# Nanobody edits against swarming motility protein YbiA

The starting design was a 121-residue nanobody (VHH) modelled against swarming motility protein YbiA from Trifolium, or possibly one domain of it.

Target: MDELSPANPSEMVIPKFDGEIDAYWWVLCTEKYFKHWRTPDTYKMIVAGFAMKGPALTWWLHWYPRHQWVNWDAFAAIFLWKFKPEW

Starting nanobody: QVQLVESGGGLVQAGGSLRLSCAASGFISEDSLSRWYRQAPGKEREWVAAIITFNGRTYYADSVKGRFTISRDNAKNTVYLQMNSLKPEDTAVYYCNVTEYLSRYRYNNYWGQGTQVTVSA

Here is the predicted structure of the unmutated complex.
């Protein structure tokens, strides 16, 4: 079932990211989540970490402890560089 | 079908500025993002900047951060790339891309034909 409406449950919950789904789509969904719930900046990185699974979680567990000063904006750029689809 | 038309390229001296435009000919939903890519002769296409349609959030490659600004005019359905402090290394064909997500697995992907930017020393 492939819909992007606000009433779709997948848009009210940040999707898990394992490196297989489109990284830009994940960022778009996550930004929609942050806007909808007005997520405070101080919680955005916590929320991002909970969304990671599989190979992305492995990367996160090594990367995040060494970059704890990084805010969401900087993280999203690094994340997109790391995981962006080729095309 | 959406068509993208880039404009604003040209020849400029190092240190100068250019503004690229990417006008779309049809409806693009807010579940989309716009990107600029560039390709120098003999090199692979590289990502430059992105903007998310619904909230205007922007992202930049390190090589252009602080010098380039991506923006969008929703009324004109047009994406811009303001390029300041240009360097000879910025010489490339610049491409506009729009990805419109229909779902987790389905998307429309649109590319412009590119506009040449040449920065002389």
């Amino acid at each position: 079932m492939d819909e992007l409406s606000p009433a779709n449950p997948s848009e009210m919950v940040i999707p898990k990211f394992d490196g297989e789904i489109d990284a830009y789509w994940w960022v778009l969904c996550t930004e929609k989540y942050f806007k909808h719930w007005r997520t405070p900046d101080t919680y955005k990185m916590i929320v991002a970490g909970f969304a990671m699974k599989g190979p992305a979680l492995t990367w996160w567990l090594h990367w995040y402890p060494r970059h704890q000063w990084v805010n969401w904006d900087a993280f999203a750029a690094i994340f997109l560089w790391k995981f962006k689809p080729e095309w | 079908q959406v068509q993208l038309v880039e404009s604003g390229g040209g020849l400029v001296q190092a240190g100068g500025s250019l503004r690229l435009s990417c006008a779309a000919s049809g409806f693009i939903s807010e579940d989309s993002l716009s990107r600029w890519y560039r390709q120098a002769p003999g090199k692979e296409r590289e990502w430059v900047a992105a903007i998310i349609t619904f909230n205007g959030r922007t992202y930049y490659a390190d090589s252009v951060k602080g010098r380039f600004t991506i923006s969008r005019d929703n009324a004109k359905n047009t994406v811009y790339l303001q390029m300041n402090s240009l360097k000879p290394e910025d010489t490339a064909v610049y491409y506009c891309n729009v990805t419109e997500y229909l779902s987790r697995y389905r998307y429309n992907n649109y590319w412009g034909q590119g506009t040449q930017v040449t920065v002389s020393a």

Numbering is sequential along each chain, without an antibody scheme. The nanobody sat across a helical face of the target: CDR1 met target Tyr24 and Lys32, CDR2 gathered around target Glu31, CDR3 covered target Asp22, Tyr24 and Trp25, and the framework touched target Trp87. All structures and effects here came from computational prediction, and none was confirmed by experiment.

## Round 1: R104Q

Arg104 in CDR3, which lay against target Trp25, became glutamine. The variant ranked about level with the start, which remained the running best. Gln104 touched target Pro6 instead, and binder Tyr101 traded target Tyr24 for Leu28. The positive charge appeared dispensable.

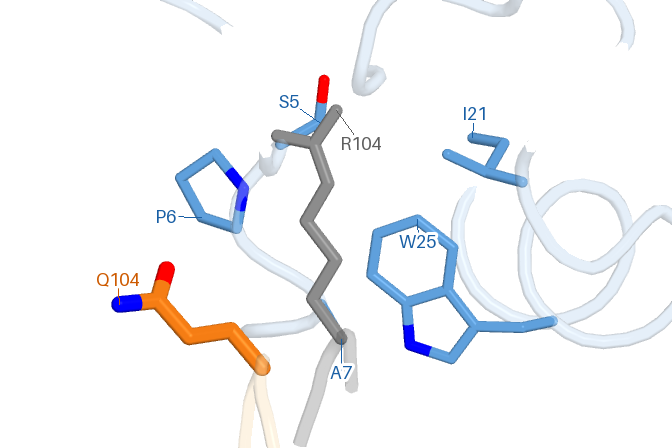
R104Q near target Pro6, Ile21 and Trp25, with the old side chain gray, the new one orange and target residues blue. In every panel, a dashed line is a polar contact in that particular model; the text follows the consensus of the predictions, so the two can differ.

## Round 2: R35K

Lysine replaced CDR1 Arg35, which rested on target Tyr24 and Trp87. Predicted stability was essentially unchanged, and the edit was not kept. Lys35 held only Tyr24, but in the framework Arg45 reached target Trp87, Tyr37 hydrogen-bonded to target Tyr24 and Trp47 met target Ala77, perhaps compensating.

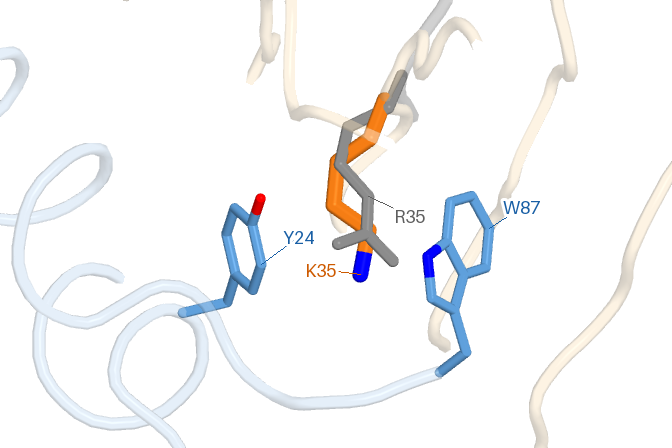
R35K beside target Tyr24 and Trp87.

## Round 3: F54A+R57Q

Both edits fell in CDR2. Phe54 had covered target Glu31, Lys32 and Lys35, while Arg57 formed salt bridges with target Glu31 and Asp73. The pair ranked far lower and was dropped. No reliable pose emerged. Losing either the aromatic surface or the charge pairing could have been responsible.

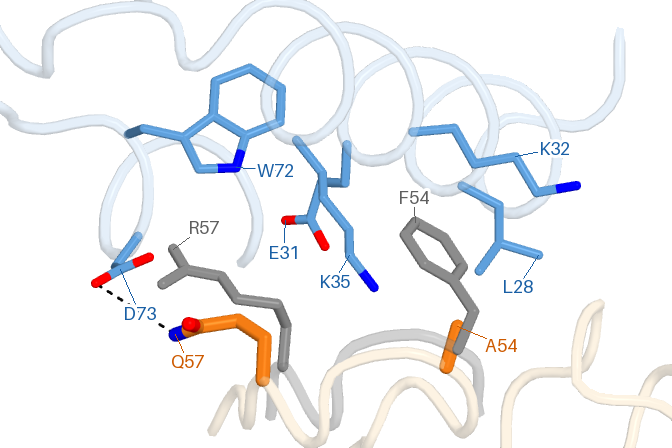
F54A+R57Q with target Glu31, Lys32, Lys35 and Asp73.

## Round 4: Y101N+L102N

Two CDR3 residues became asparagine. Tyr101 had hydrogen-bonded to target Asp22 and pressed against Asp22, Tyr24 and Trp25, whereas Leu102 only grazed target Glu3 and Leu4. The change was computed to be strongly unfavorable and was discarded. The model could not place the nanobody with confidence. Tyr101 had more contacts to lose, but the edits could not be separated.

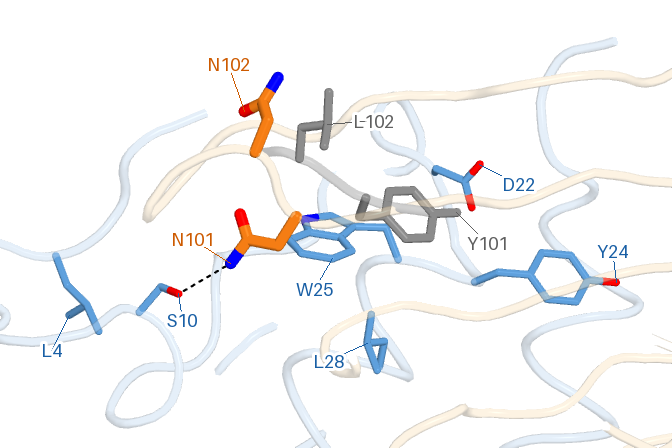
Y101N+L102N near target Leu4, Asp22, Tyr24 and Trp25.

## Round 5: Y101R

Arginine alone replaced Tyr101, the binder's partner for target Asp22, Tyr24 and Trp25. This was predicted to destabilize the complex severely, so the start stayed the running best. No dependable pose was found. Although arginine can pair with aspartate, its flexible, charged chain probably could not stand in for a flat ring against aromatic neighbors.

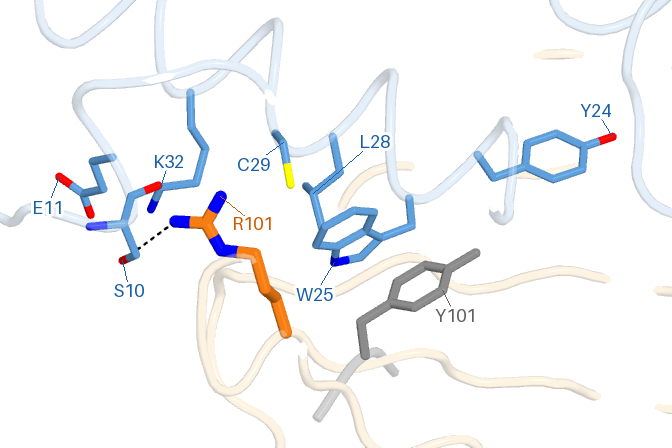
Y101R with target Tyr24, Trp25 and Leu28.

## Round 6: L33V

Leu33 in CDR1, in contact with target Tyr24, was shortened to valine. The variant ranked higher and became the running best. Val33 kept that contact and binder Ala50 also reached Tyr24, while binder Phe54 lost target Lys35. A smaller hydrophobic side chain may have let the target's ring settle closer to the nanobody.

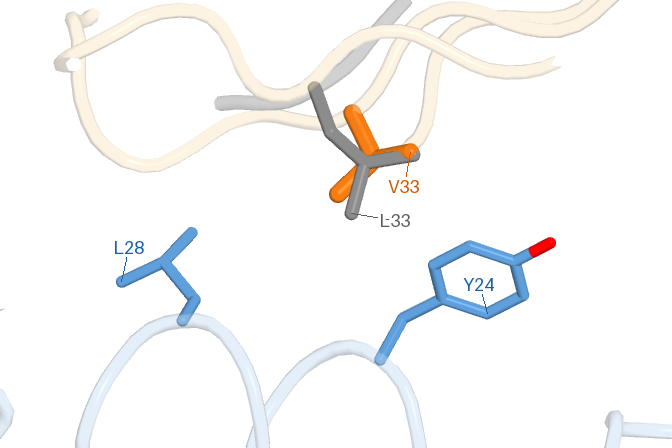
L33V beside target Tyr24 and Leu28.

## Round 7: R104L

In the new running best, binder Arg104 lay against target Ile21 and Trp25, and it was changed to leucine. The edit was computed to be unfavorable and was not kept. Leu104 retained both contacts and added a backbone-to-backbone hydrogen bond with target Leu4, so the contacts did not explain the loss. Since glutamine had been tolerated, the position may prefer a polar tip.

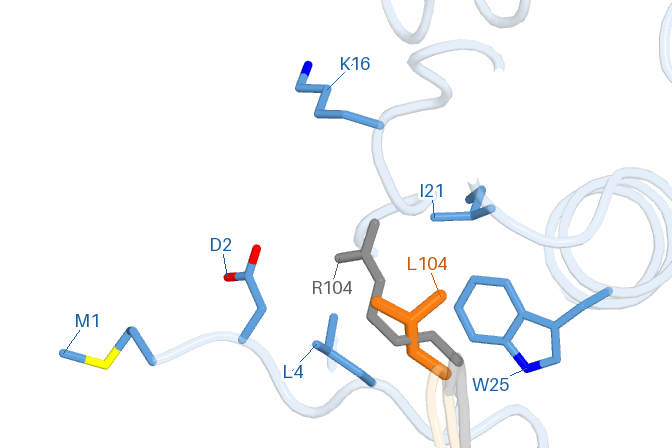
R104L among target Leu4, Ile21 and Trp25.

## Round 8: D31S+Y101R

Serine replaced CDR1 Asp31, which formed a salt bridge with target Lys32, and arginine replaced binder Tyr101 at target Asp22 and Trp25. The combination ranked far below the running best and was set aside. Its placement was uncertain. Y101R had done similar damage alone, so little could be learned about serine.

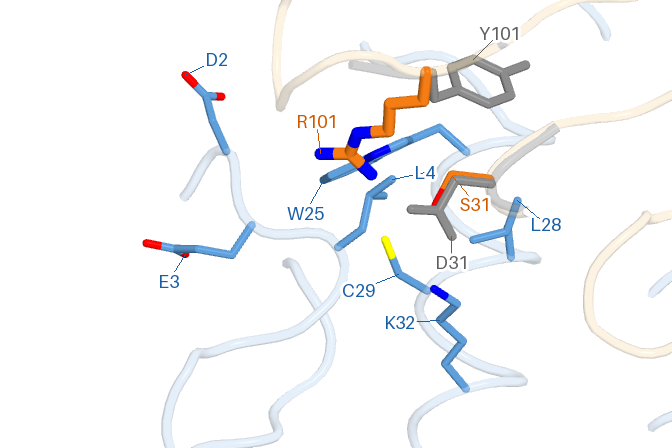
D31S+Y101R laid onto the earlier design's pose, near target Trp25, Leu28 and Lys32.

## Round 9: R35Y+S103N

Binder Arg35, resting on target Tyr24, became tyrosine, and CDR3 Ser103, touching target Asp2, became asparagine. A large destabilization was predicted, and neither edit was kept. There was no trustworthy pose to inspect. A rigid ring might have crowded Tyr24, though S103N could also have contributed.

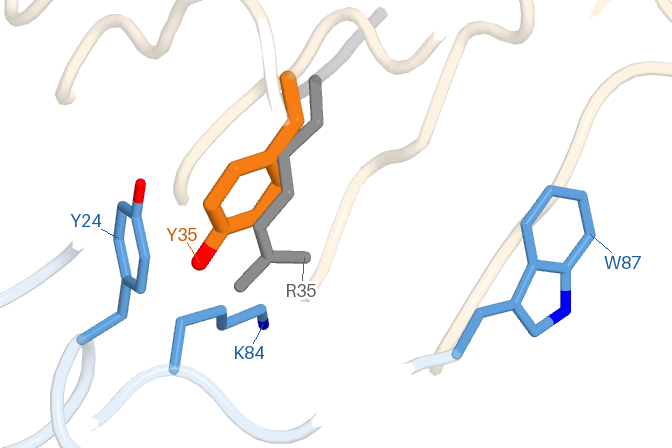
R35Y with target Tyr24, Lys84 and Trp87.

## Round 10: F54Y

A hydroxyl was added to CDR2 Phe54, which then covered target Leu28, Glu31 and Lys32. The variant ranked lower, leaving the running best in place. Tyr54 kept Leu28 and Lys32 but lost Glu31. The hydroxyl gained no hydrogen bond to the target and may have displaced the ring.

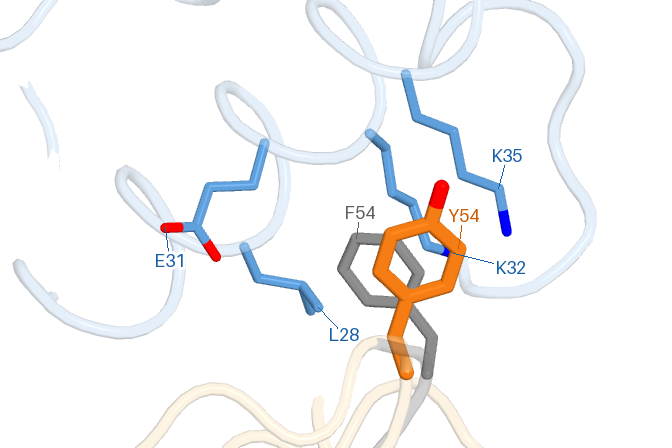
F54Y against target Leu28, Glu31 and Lys32.

## Round 11: Y101I

Isoleucine took the place of binder Tyr101, which hydrogen-bonded to target Asp22 and leaned on target Trp25. The swap was computed to be highly unfavorable and was dropped. The prediction settled on no clear binding mode. Hydrophobicity alone seemed insufficient, as isoleucine lacks both the ring and the hydroxyl.

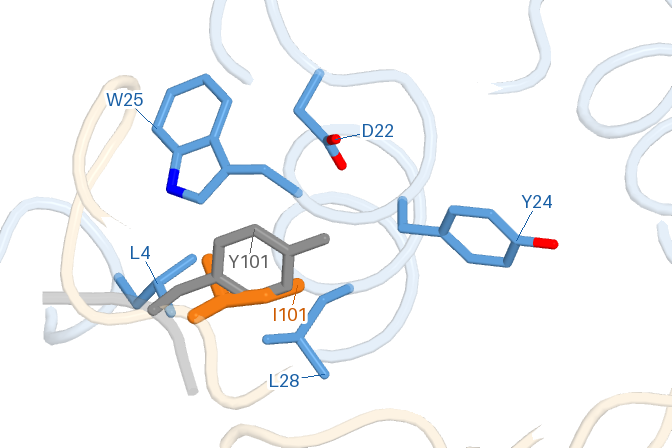
Y101I near target Asp22, Tyr24 and Trp25.

## Round 12: D31R

This edit reversed the charge of binder Asp31, the salt-bridge partner of target Lys32. It was predicted to destabilize the complex and was not carried forward. Arg31 turned to the target's N-terminus, pairing with Asp2 and touching Leu4 and Ser5. Those contacts apparently did not repay the lost bridge to Lys32.

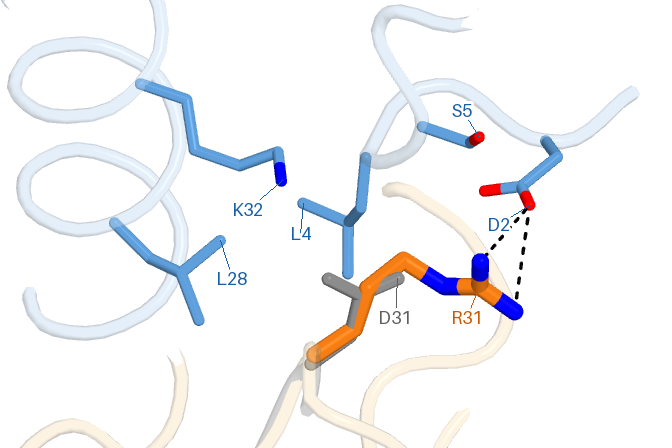
D31R with target Asp2, Leu4, Ser5 and Lys32.

## Round 13: D31L+R35M

Two charged CDR1 residues became hydrophobic: Asp31, paired with target Lys32, and Arg35, lying on target Tyr24. The variant ranked much lower and was discarded. No convincing pose remained. The lost salt bridge, the change beside Tyr24, or both may have been the cause.

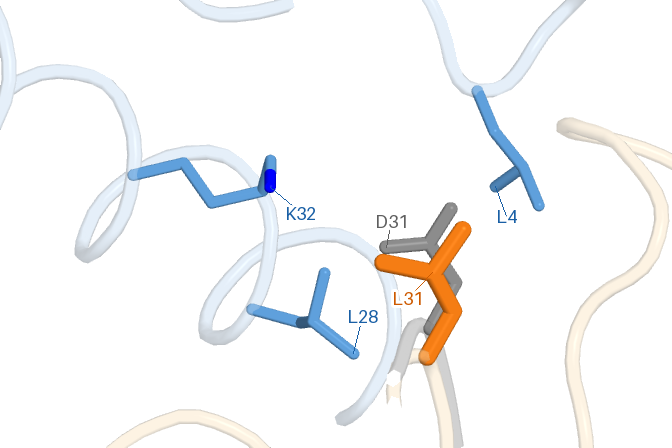
D31L near target Leu4, Leu28 and Lys32.

## Round 14: Y59S+R104Q

CDR2 Tyr59 had hydrogen-bonded to target Glu31 and touched target Ala76, Ala77 and Leu80. It became serine, while binder Arg104, on target Ile21 and Trp25, became glutamine. Together the edits were predicted to stabilize the complex, giving a new running best.

Ser59 hydrogen-bonded to target Tyr24, and Gln104 kept both of the arginine's contacts. Binder Ile52 gained target Tyr24, and binder Tyr101 gained target Leu28. The nanobody may have seated more snugly around Tyr24. R104Q had been neutral in the starting design, but Y59S was not tried alone, so the gain belonged to the pair.

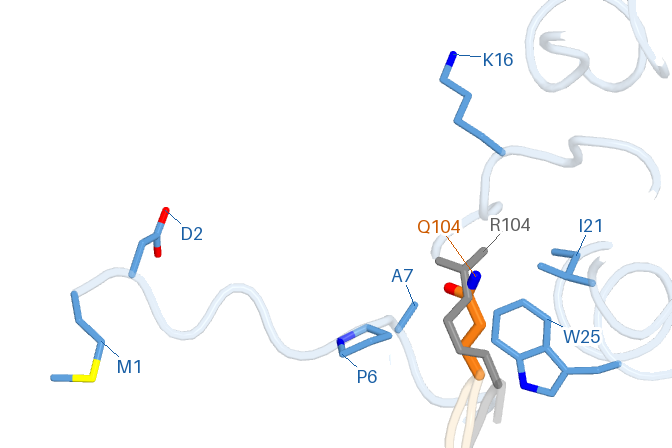
R104Q with target Pro6, Ile21 and Trp25.

## Round 15: D31L

Binder Asp31, now touching target Pro9 as well as pairing with target Lys32, was changed to leucine. The result ranked below the running best and was not kept. Leu31 still touched Lys32, but the salt bridge and the Pro9 contact were gone. As with arginine, losing the negative charge was the likely cost.

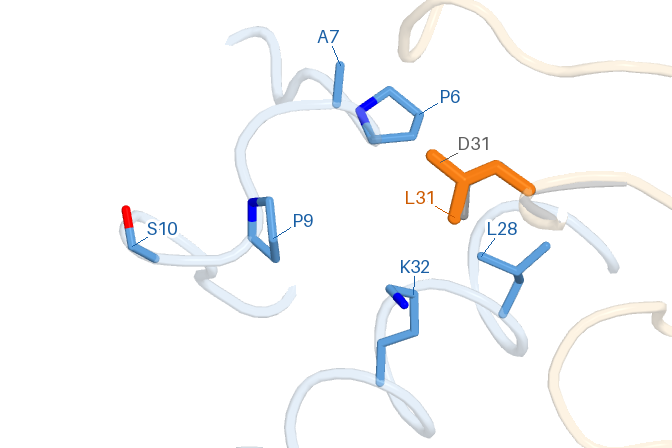
D31L beside target Pro9 and Lys32.

## Round 16: R35I+Y101H

Isoleucine replaced binder Arg35 at target Tyr24, and histidine replaced binder Tyr101 at target Asp22, Trp25 and Leu28. The pair was computed to be very unfavorable and was dropped. The complex could not be modelled reliably. Histidine's smaller ring may not have spanned the tyrosine's site, but the effect of R35I was unknown.

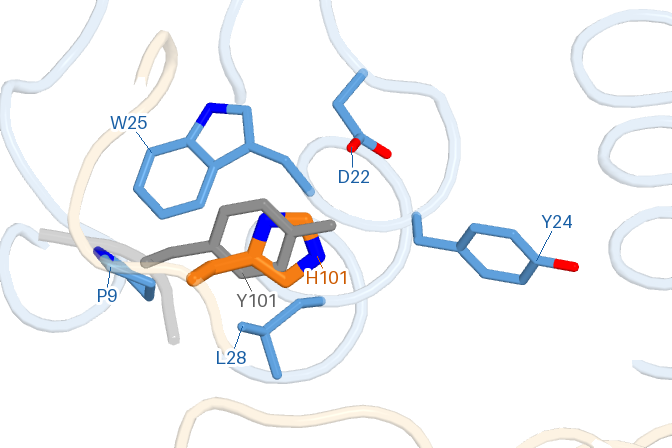
Y101H near target Asp22, Trp25 and Leu28.

## Round 17: R35Y+Y101Q

Binder Arg35, on target Tyr24, became tyrosine, while binder Tyr101, on target Asp22, Trp25 and Leu28, became glutamine. This variant ranked far lower, and the running best stood. It had no credible pose. The result matched the other Tyr101 replacements, though neither edit was isolated.

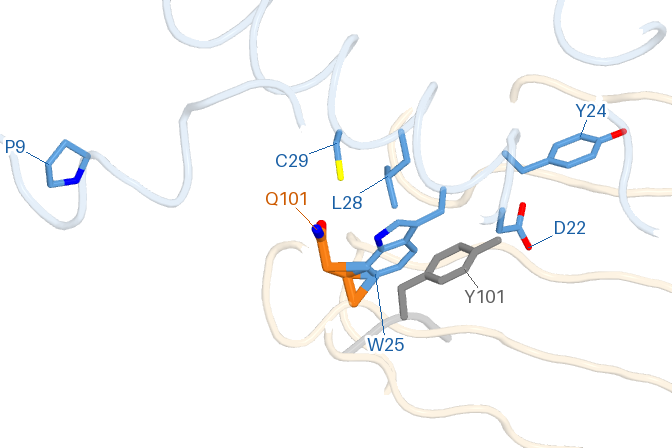
Y101Q with target Asp22, Trp25 and Leu28.

## The final design

The best design, from round 14, carried L33V+Y59S+R104Q. It ranked far higher than the start, and its interface was predicted with moderate confidence.

Final nanobody: QVQLVESGGGLVQAGGSLRLSCAASGFISEDSVSRWYRQAPGKEREWVAAIITFNGRTSYADSVKGRFTISRDNAKNTVYLQMNSLKPEDTAVYYCNVTEYLSQYRYNNYWGQGTQVTVSA

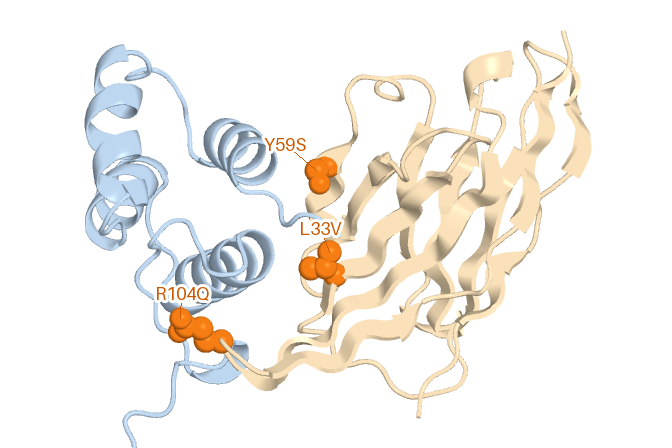
The whole final complex, with the target pale blue, the binder pale orange and side chains that differ from the start as orange spheres.

## What this target wants from a binder

The predictions most clearly favored tyrosine at binder position 101, where it hydrogen-bonded to target Asp22 and lay against target Trp25 and Leu28. Every variant without it ranked far lower, including the single edits to arginine and isoleucine.

Around target Tyr24, they favored compact side chains: binder Val33 and, as part of a paired edit, the hydrogen-bonding Ser59, alongside Ala50 and Ile52. Arginine and lysine both suited binder position 35. Tyrosine, methionine and isoleucine there appeared only in poorly ranked pairs, which was grounds for caution rather than proof.

Along the target's charged helical edge, the predictions favored complementary charges. Binder Asp31 paired with target Lys32, as did binder Glu30 in the final model, and neutralizing position 31 with leucine or reversing it with arginine was unfavorable. Binder Asn55 and Arg57 engaged target Glu31, with Arg57 also reaching target Asp73. Phenylalanine was preferred to tyrosine at binder position 54, and removing Phe54 and Arg57 together was predicted to be very costly.

At binder position 104, beside target Ile21 and Trp25, the predictions accepted glutamine or arginine and disfavored leucine, even though it added a contact.